Target, the HTH-type transcriptional repressor ComR: MSDAGGRERLLVAARNLFPRSSYAEVGVAQLLEEAGVKAPTLYYHFGDKEGLFVAHVEQELGSLGAHLRLLAQTHNSLQAALADLASALAEFTAVDLEGALEAGRKMRKPSHQERIQESYVRNVFEPIASLLQSAMDRGEMRREPAGRLVVLFQSGALQLCSGRSDLAGRAPSDWWAETFVRAFAAR

Starting design, a 68-residue minibinder: SDEEDFLESYVILGKELAAVTEQNTPEGLKKLKPGIQMLKKLLSPEFLKRVAEKVGNPVFIEMYKEVV

A model of the two together, with the target as the first chain:
Amino acid sequence: MSDAGGRERLLVAARNLFPRSSYAEVGVAQLLEEAGVKAPTLYYHFGDKEGLFVAHVEQELGSLGAHLRLLAQTHNSLQAALADLASALAEFTAVDLEGALEAGRKMRKPSHQERIQESYVRNVFEPIASLLQSAMDRGEMRREPAGRLVVLFQSGALQLCSGRSDLAGRAPSDWWAETFVRAFAAR
Amino acid sequence: SDEEDFLESYVILGKELAAVTEQNTPEGLKKLKPGIQMLKKLLSPEFLKRVAEKVGNPVFIEMYKEVV
Repeated sequence: MSDAGGRERLLVAARNLFPRSSYAEVGVAQLLEEAGVKAPTLYYHFGDKEGLFVAHVEQELGSLGAHLRLLAQTHNSLQAALADLASALAEFTAVDLEGALEAGRKMRKPSHQERIQESYVRNVFEPIASLLQSAMDRGEMRREPAGRLVVLFQSGALQLCSGRSDLAGRAPSDWWAETFVRAFAAR
Repeated sequence: SDEEDFLESYVILGKELAAVTEQNTPEGLKKLKPGIQMLKKLLSPEFLKRVAEKVGNPVFIEMYKEVV
């Protein structure tokens, strides 16, 4: 009954299928075929498709969060750190972040909604927010509600840097980080 | 004031975003609309209107009106 191999194969299948399609478009039968397991294995480990998707998001955002935290601590320059964070966000394709948050708001099970939100907060919001809050505390940036700044920075990384090799004659993540710092620098 | 400082920051950002789209390319326009939509979710309508007016870029203003 407890099949650690089947659990892992289902998470691999989720990684292969969910980034290519919306949550709604990926079927249980498709996941089972991709993983090479039968339905009882999915229901035993995850409860349903919704539970598998939540576990997939937690696993992939956990990996992203570890990466973002390391990058945020590696540089002695706010702009350099932000450029690396933007690049990491732009290259992250294992989960459609905005799609996952939207799917999470529509989940039938409240605990599933909470797990996706908590995973996003811990792994994406907090690493960026901590970096920006420290910069504000040091007087390098204007004070602004951190939540707005995080969402704005993340959106620029995802929408302006992803899938593009050049922006205004520069690497997109470098341009976005510089532009963001310039807009919100302390005067 | 804090409100004027916030306005100045978002105007700087708006001008930089508009500069990317100055040549009115399909790619530039695709980037500007989502950026304005995200600002709409973050800022009050009155504040975003002030930002758009101070940015002054015709493409930015037209896209702001279109998504508002």

The site on ComR was largely helical, with a nonpolar surface of V151, L152, W175, W176, A183 and F184, and with R142, R182 and R187 nearby. The binder's first helix laid Y10, I12, L13 and V20 along it, while its E8 and E16 formed salt bridges with target R187 and R182. Its second helix contributed P34, M38 and L42. Every residue numbered above 68 here belongs to the target. All structures and binding outcomes were predicted by computation, and none was measured.

In the L13→Y mutant, predicted recognition of the target was far poorer than in the starting design. L13, in the first helix, had rested against target L152 and W176, and with tyrosine the binder could not be placed reliably. A larger ring with a polar tip probably did not fit this nonpolar space.

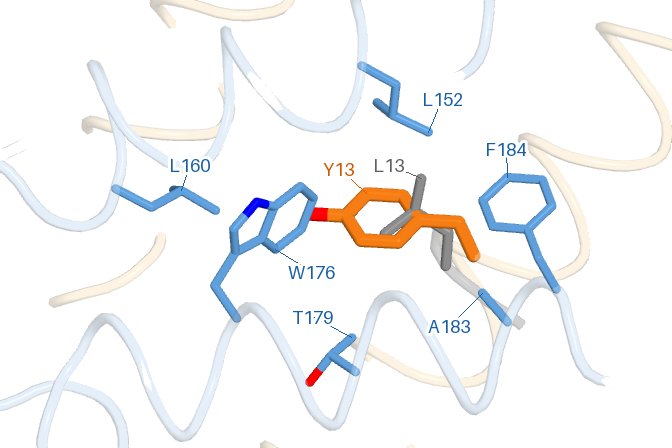
L13→Y near target L152, W176 and F184, with the old side chain gray, the new one orange and target residues blue. These views use one predicted model apiece and draw its polar contacts as dashes; some don't hold up in repeat predictions, and the text doesn't count them.

L39→N against the starting design gave a large predicted advantage to the start. L39, in the second helix, had only grazed target L152, yet the mutant had no dependable binding mode. So slight a contact did not explain the loss; the leucine may have supported the binder's own fold.

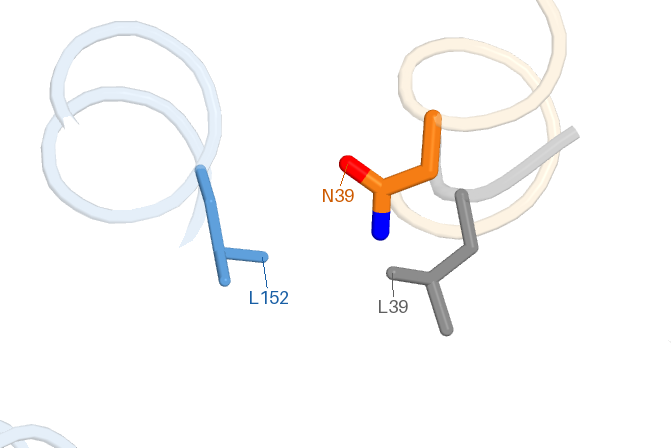
L39→N laid onto the earlier design's pose, beside target L152.

For the binder carrying L13→S, modelled association was strongly disfavored relative to the start. No convincing complex emerged. Serine was presumably too short and polar to cover target L152 and W176, which, taken with the tyrosine result, suggested that both size and nonpolar character mattered here.

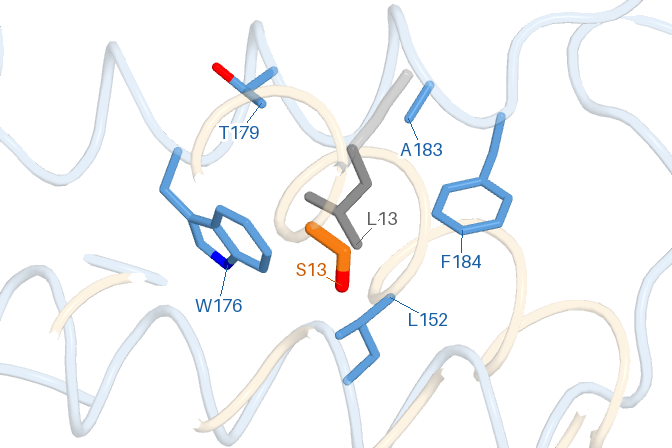
L13→S laid onto the earlier design's pose, among target L152, W176 and F184.

What L42→K did to predicted binding was reduce it. L42 had joined the second helix to target V151 and L152, and the mutant's placement was uncertain. A charge against those aliphatic side chains would likely have lost water without gaining a partner.

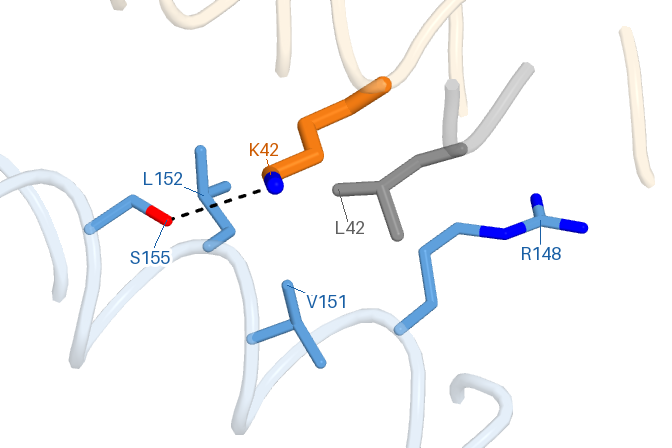
L42→K with target R148, V151, L152 and S155.

E16→M was expected to leave binding about as it was. E16, in the first helix, had leaned on target T179 and paired with R182, whereas methionine lay against both. Packing by its long, flexible chain may have made up for the lost salt bridge. The start remained the best design so far.

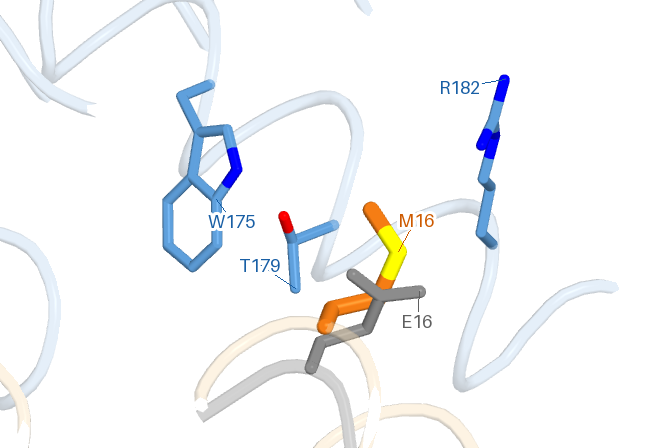
E16→M with target W175, T179 and R182.

In the S9→T/Y10→F/L13→F mutant, computed recognition was much poorer. In the first helix, S9 had hydrogen-bonded to target R142 and the backbone of A183, Y10 had covered L152 and F184, and L13 had met L152 and W176. The mutant gave no trustworthy pose. Crowding at position 13 would fit the earlier tyrosine result, but the three effects could not be separated.

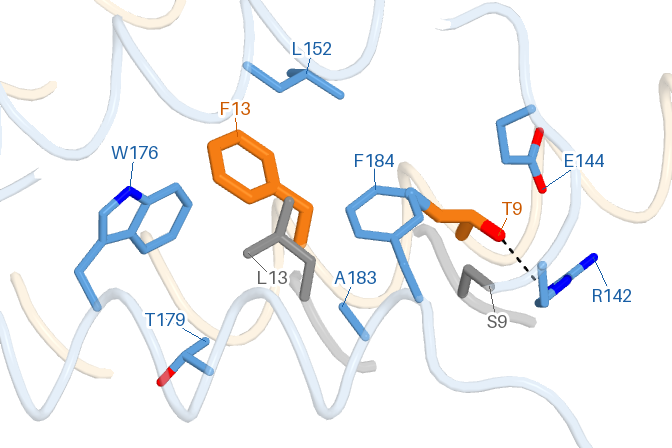
L13→F and S9→T among target R142, L152, W176, A183 and F184.

I12→E against the starting design gave the predicted advantage to the mutant, which became the best design so far. I12 had packed against target R182 and A183, while glutamate only brushed them and R187. The binder shifted: its E3 gained a salt bridge to target R148 and its F6 reached L152 and F184, as Y10 left F184, M38 left S155 and L42 left V151. An acid may have suited the nearby arginines, but it formed no salt bridge itself, and the gain could have come from the rearrangement.

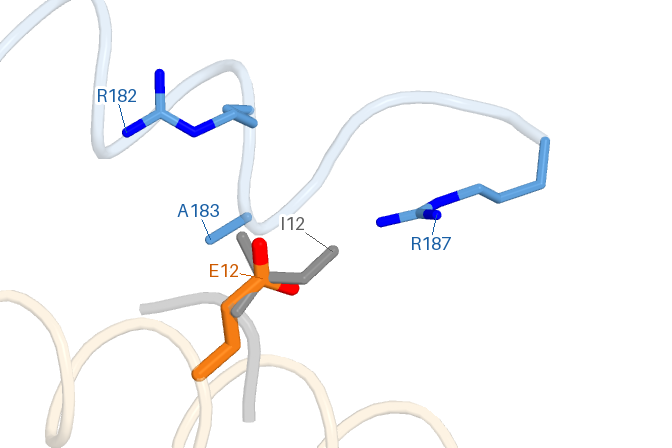
I12→E with target R182, A183 and R187.

With E16→L added to that design, association was predicted to be strongly disfavored. Glutamate had contacted target W175 and T179 and bridged to R182; leucine merely packed against T179 and R182. The pose moved, undoing the contact changes that had accompanied I12→E. Since methionine had been tolerated, loss of charge alone was an incomplete explanation. Leucine's branched shape, or the new E12 background, may have made the difference.

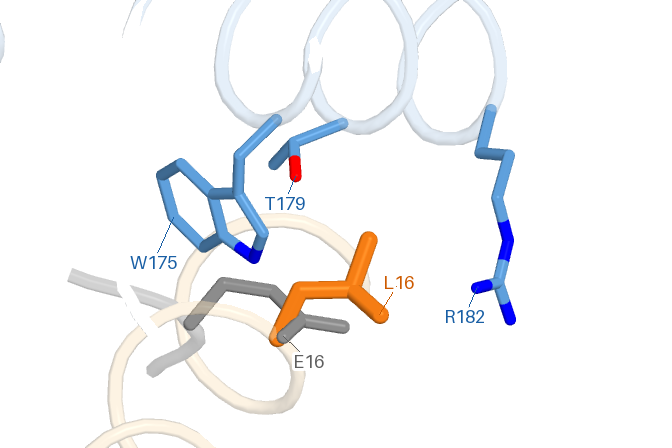
E16→L with target W175, T179 and R182.

The effect of E16→Y on modelled binding was to reduce it sharply. The salt bridge to target R182 was no longer possible, and no reliable arrangement was found. A rigid ring was perhaps harder to accommodate beside target W175 and T179 than a flexible chain.

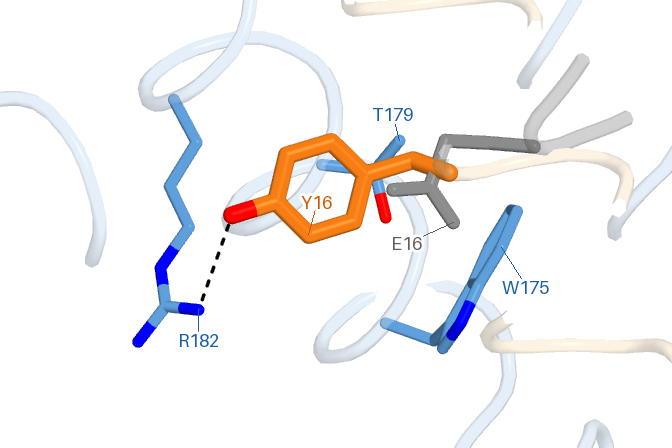
E16→Y beside target W175, T179 and R182.

M38→W was expected to weaken binding greatly. In the best design so far, this second-helix methionine lay against target L101, Y120 and V151. The tryptophan mutant could not be positioned with confidence, possibly because its bulky ring kept the helix from settling onto the target.

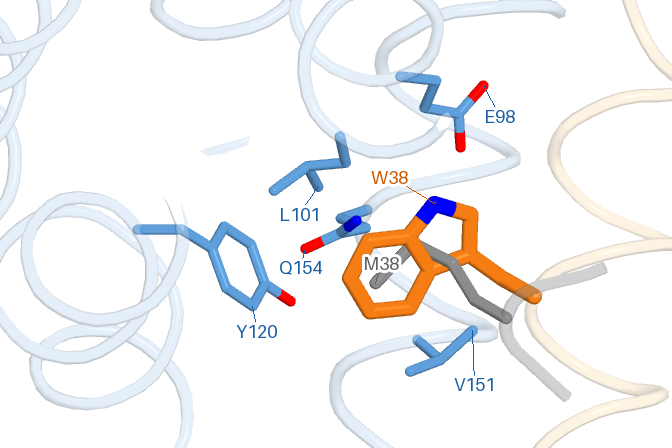
M38→W laid onto the earlier design's pose, near target L101, Y120 and V151.

In the Q23→E mutant, predicted recognition was poorer. Q23, in a binder loop, had rested on target L160, whereas glutamate held no lasting contact. The second helix changed partners too: P34 moved from target E98 to Q159, M38 lost L101 and Y120, and L42 regained V151. A charged group probably suited the target leucine less well than a neutral amide.

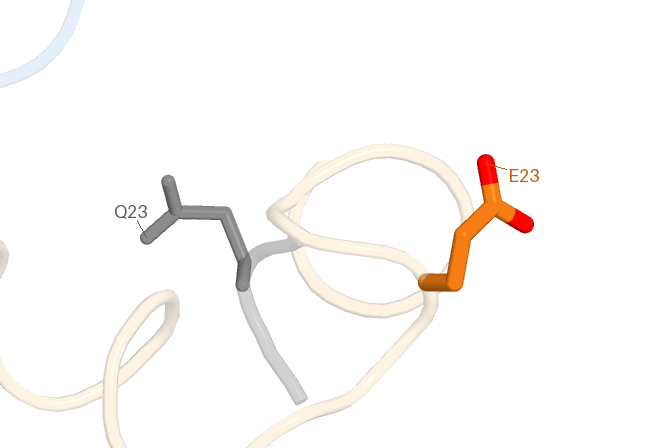
Q23→E with the old binder laid onto the new pose and no target residue close enough to draw.

K31→F against the best design so far gave the computed advantage to the mutant, and it was carried forward. K31, in the second helix, had scarcely reached target Q159, while phenylalanine settled against L160, L167 and W175. In the shifted pose, binder E12 bridged to target R182, Y10 regained F184 and M38 met L152, although F6 lost L152, L13 lost T179 and L17 lost L160. Covering the nonpolar patch may have helped, as may removing a positive charge near target R164.

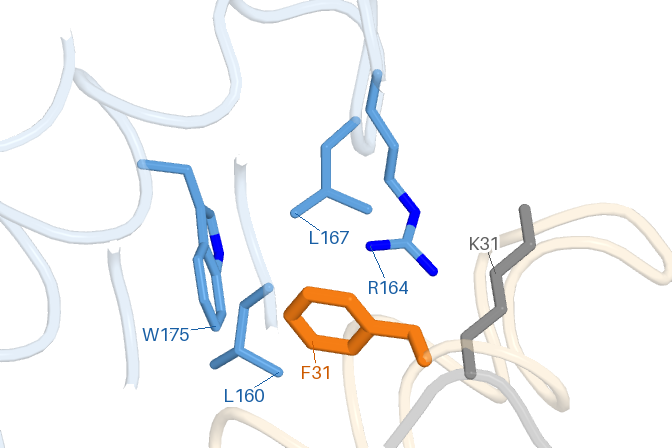
K31→F with the old binder laid onto the new pose, near target L160, R164, L167 and W175.

For the binder carrying P34→D, predicted association was favored over the best design so far, and this substitution was also kept. Proline had only skimmed target Q159 and L160; aspartate formed a salt bridge with R164. Binder M38 gained target Q159, while L42 lost V151 and binder K30 came close to the like-charged R164. The new ion pair was a plausible source of the gain, though replacing proline may also have steadied the second helix.

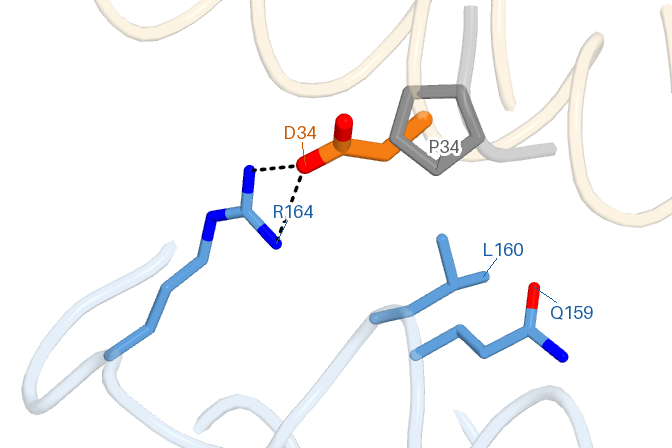
P34→D with target Q159, L160 and R164.

S9→A did essentially nothing to predicted binding, and serine was retained. It had hydrogen-bonded to target R187 and the backbone of A183 while touching F184. Alanine kept only the F184 contact, which suggested that a small side chain sufficed without those hydrogen bonds.

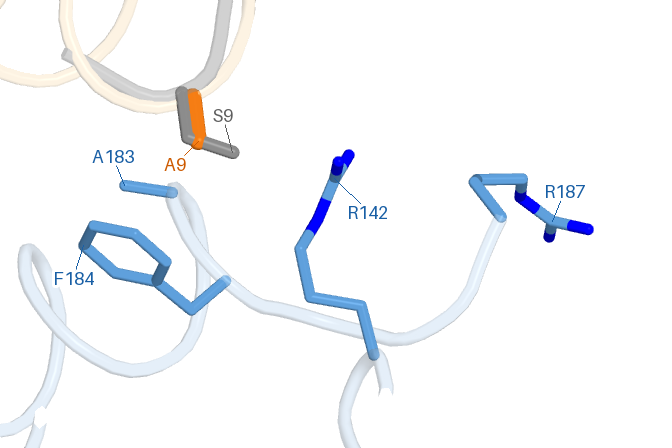
S9→A with target R142, A183, F184 and R187.

S9→G/Y10→F/G14→F was expected to weaken binding severely. Glycine at position 9 gave up serine's hydrogen bonds and most of its contact with target F184. F10 covered L152 and F184 as tyrosine had, and position 14 had no persistent target contact before or after. The contacts hardly explained so large a loss. G9 may have loosened the first helix, or F14 may have crowded the binder's interior.

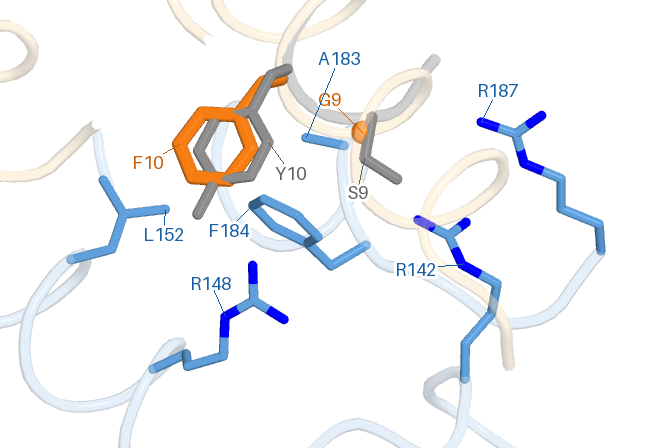
S9→G and Y10→F among target R142, L152, A183 and F184.

In the F6→D/L13→Y/M38→S mutant, modelled recognition was far poorer. F6, in the first helix, had lain against target R142, E144 and R148; aspartate paired with R148 but sat near the negative E144. Y13 kept target W176 and lost L152. S38 hydrogen-bonded to S155 in place of methionine's packing across S155, Q159 and L160. Reduced nonpolar coverage was a likely cause, consistent with L13→Y alone, though each substitution's share was unknown.

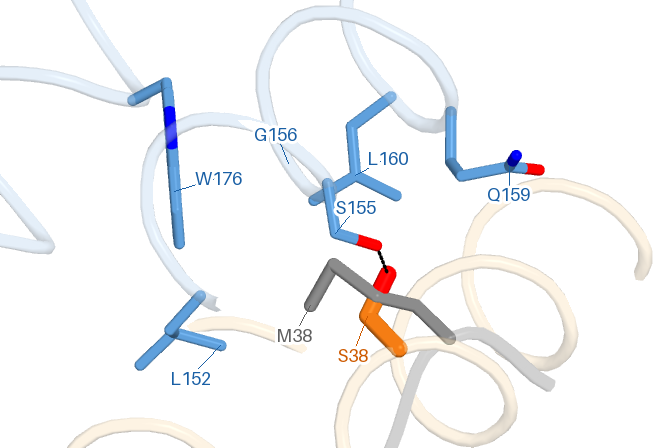
M38→S with target S155, Q159 and L160.

F6→E/E12→I/E16→D against the best design so far gave the predicted advantage to the mutant, and all three were carried forward. E6 traded phenylalanine's packing for a salt bridge with target R148. Position 12 returned to isoleucine, giving up its salt bridge but packing against R182 and A183. D16 preserved the ion pair with R182 and added a hydrogen bond to T179. The set may have matched acids to arginines more effectively, but no single member could be credited.

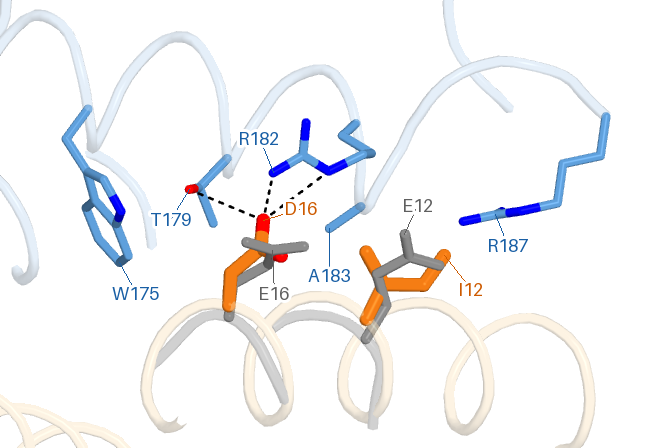
E16→D and E12→I with target T179, R182 and A183.

For the binder carrying F31→T, computed association was on par with the best design so far, and F31 stayed. The ring had touched target L160, R164, L167 and W175, while threonine kept L167 and hydrogen-bonded to R164. Binder M38 gained target L152, D16 lost its hydrogen bond to T179, and V20 lost L167. An aromatic ring therefore seemed optional. The polar contact may have compensated, or part of the earlier gain may have come from removing lysine.

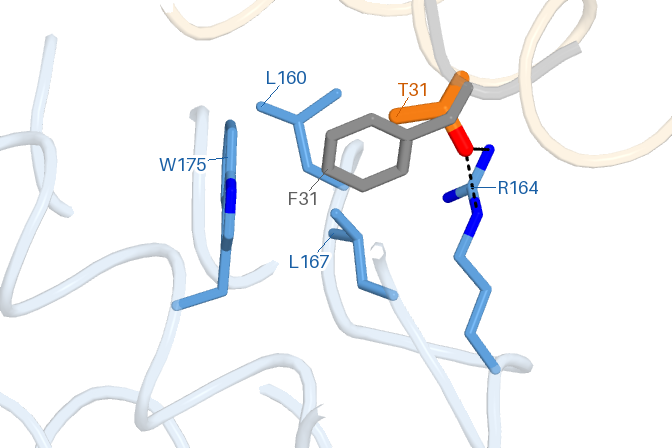
F31→T with target L160, R164, L167 and W175.

The best design overall carried F6→E/E16→D/K31→F/P34→D relative to the start. It was predicted to bind far better, and its interface was modelled with confidence.

Final design: SDEEDELESYVILGKDLAAVTEQNTPEGLKFLKDGIQMLKKLLSPEFLKRVAEKVGNPVFIEMYKEVV

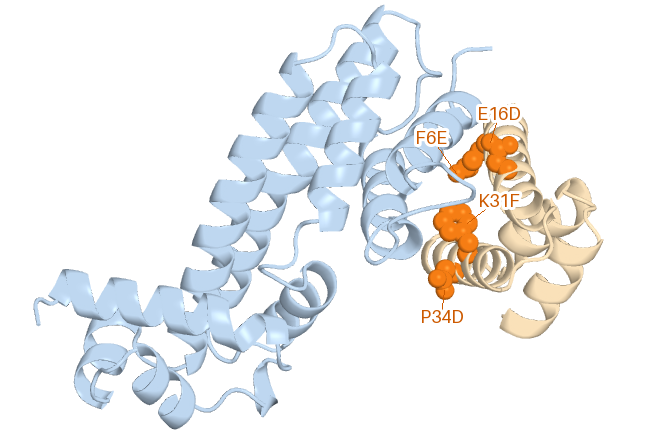
The whole final complex, with the target pale blue, the binder pale orange and side chains that differ from the start as orange spheres.

The predictions favored a binder with a nonpolar center and acids facing ComR's surrounding arginines. At the center, binder L13 sat on target L152 and W176, supported by Y10 on L152 and F184, L42 on L152, and a flexible M38 across S155, Q159 and L160. Binder L17, V20 and F31 covered the area around target W175. Around these, binder E6, E8, D16 and D34 paired with target R148, R187, R182 and R164, respectively, although only D34 showed its benefit as a single substitution. Position 31 did about equally well with phenylalanine or threonine, and position 9 with serine or alanine.

The predictions disfavored tyrosine or serine at binder position 13, leucine or tyrosine at 16, tryptophan at 38, lysine at 42, and asparagine at 39 despite that position's slight target contact. Added negative charge was favored near target arginines but disfavored at position 23, where the original glutamine had rested on a leucine.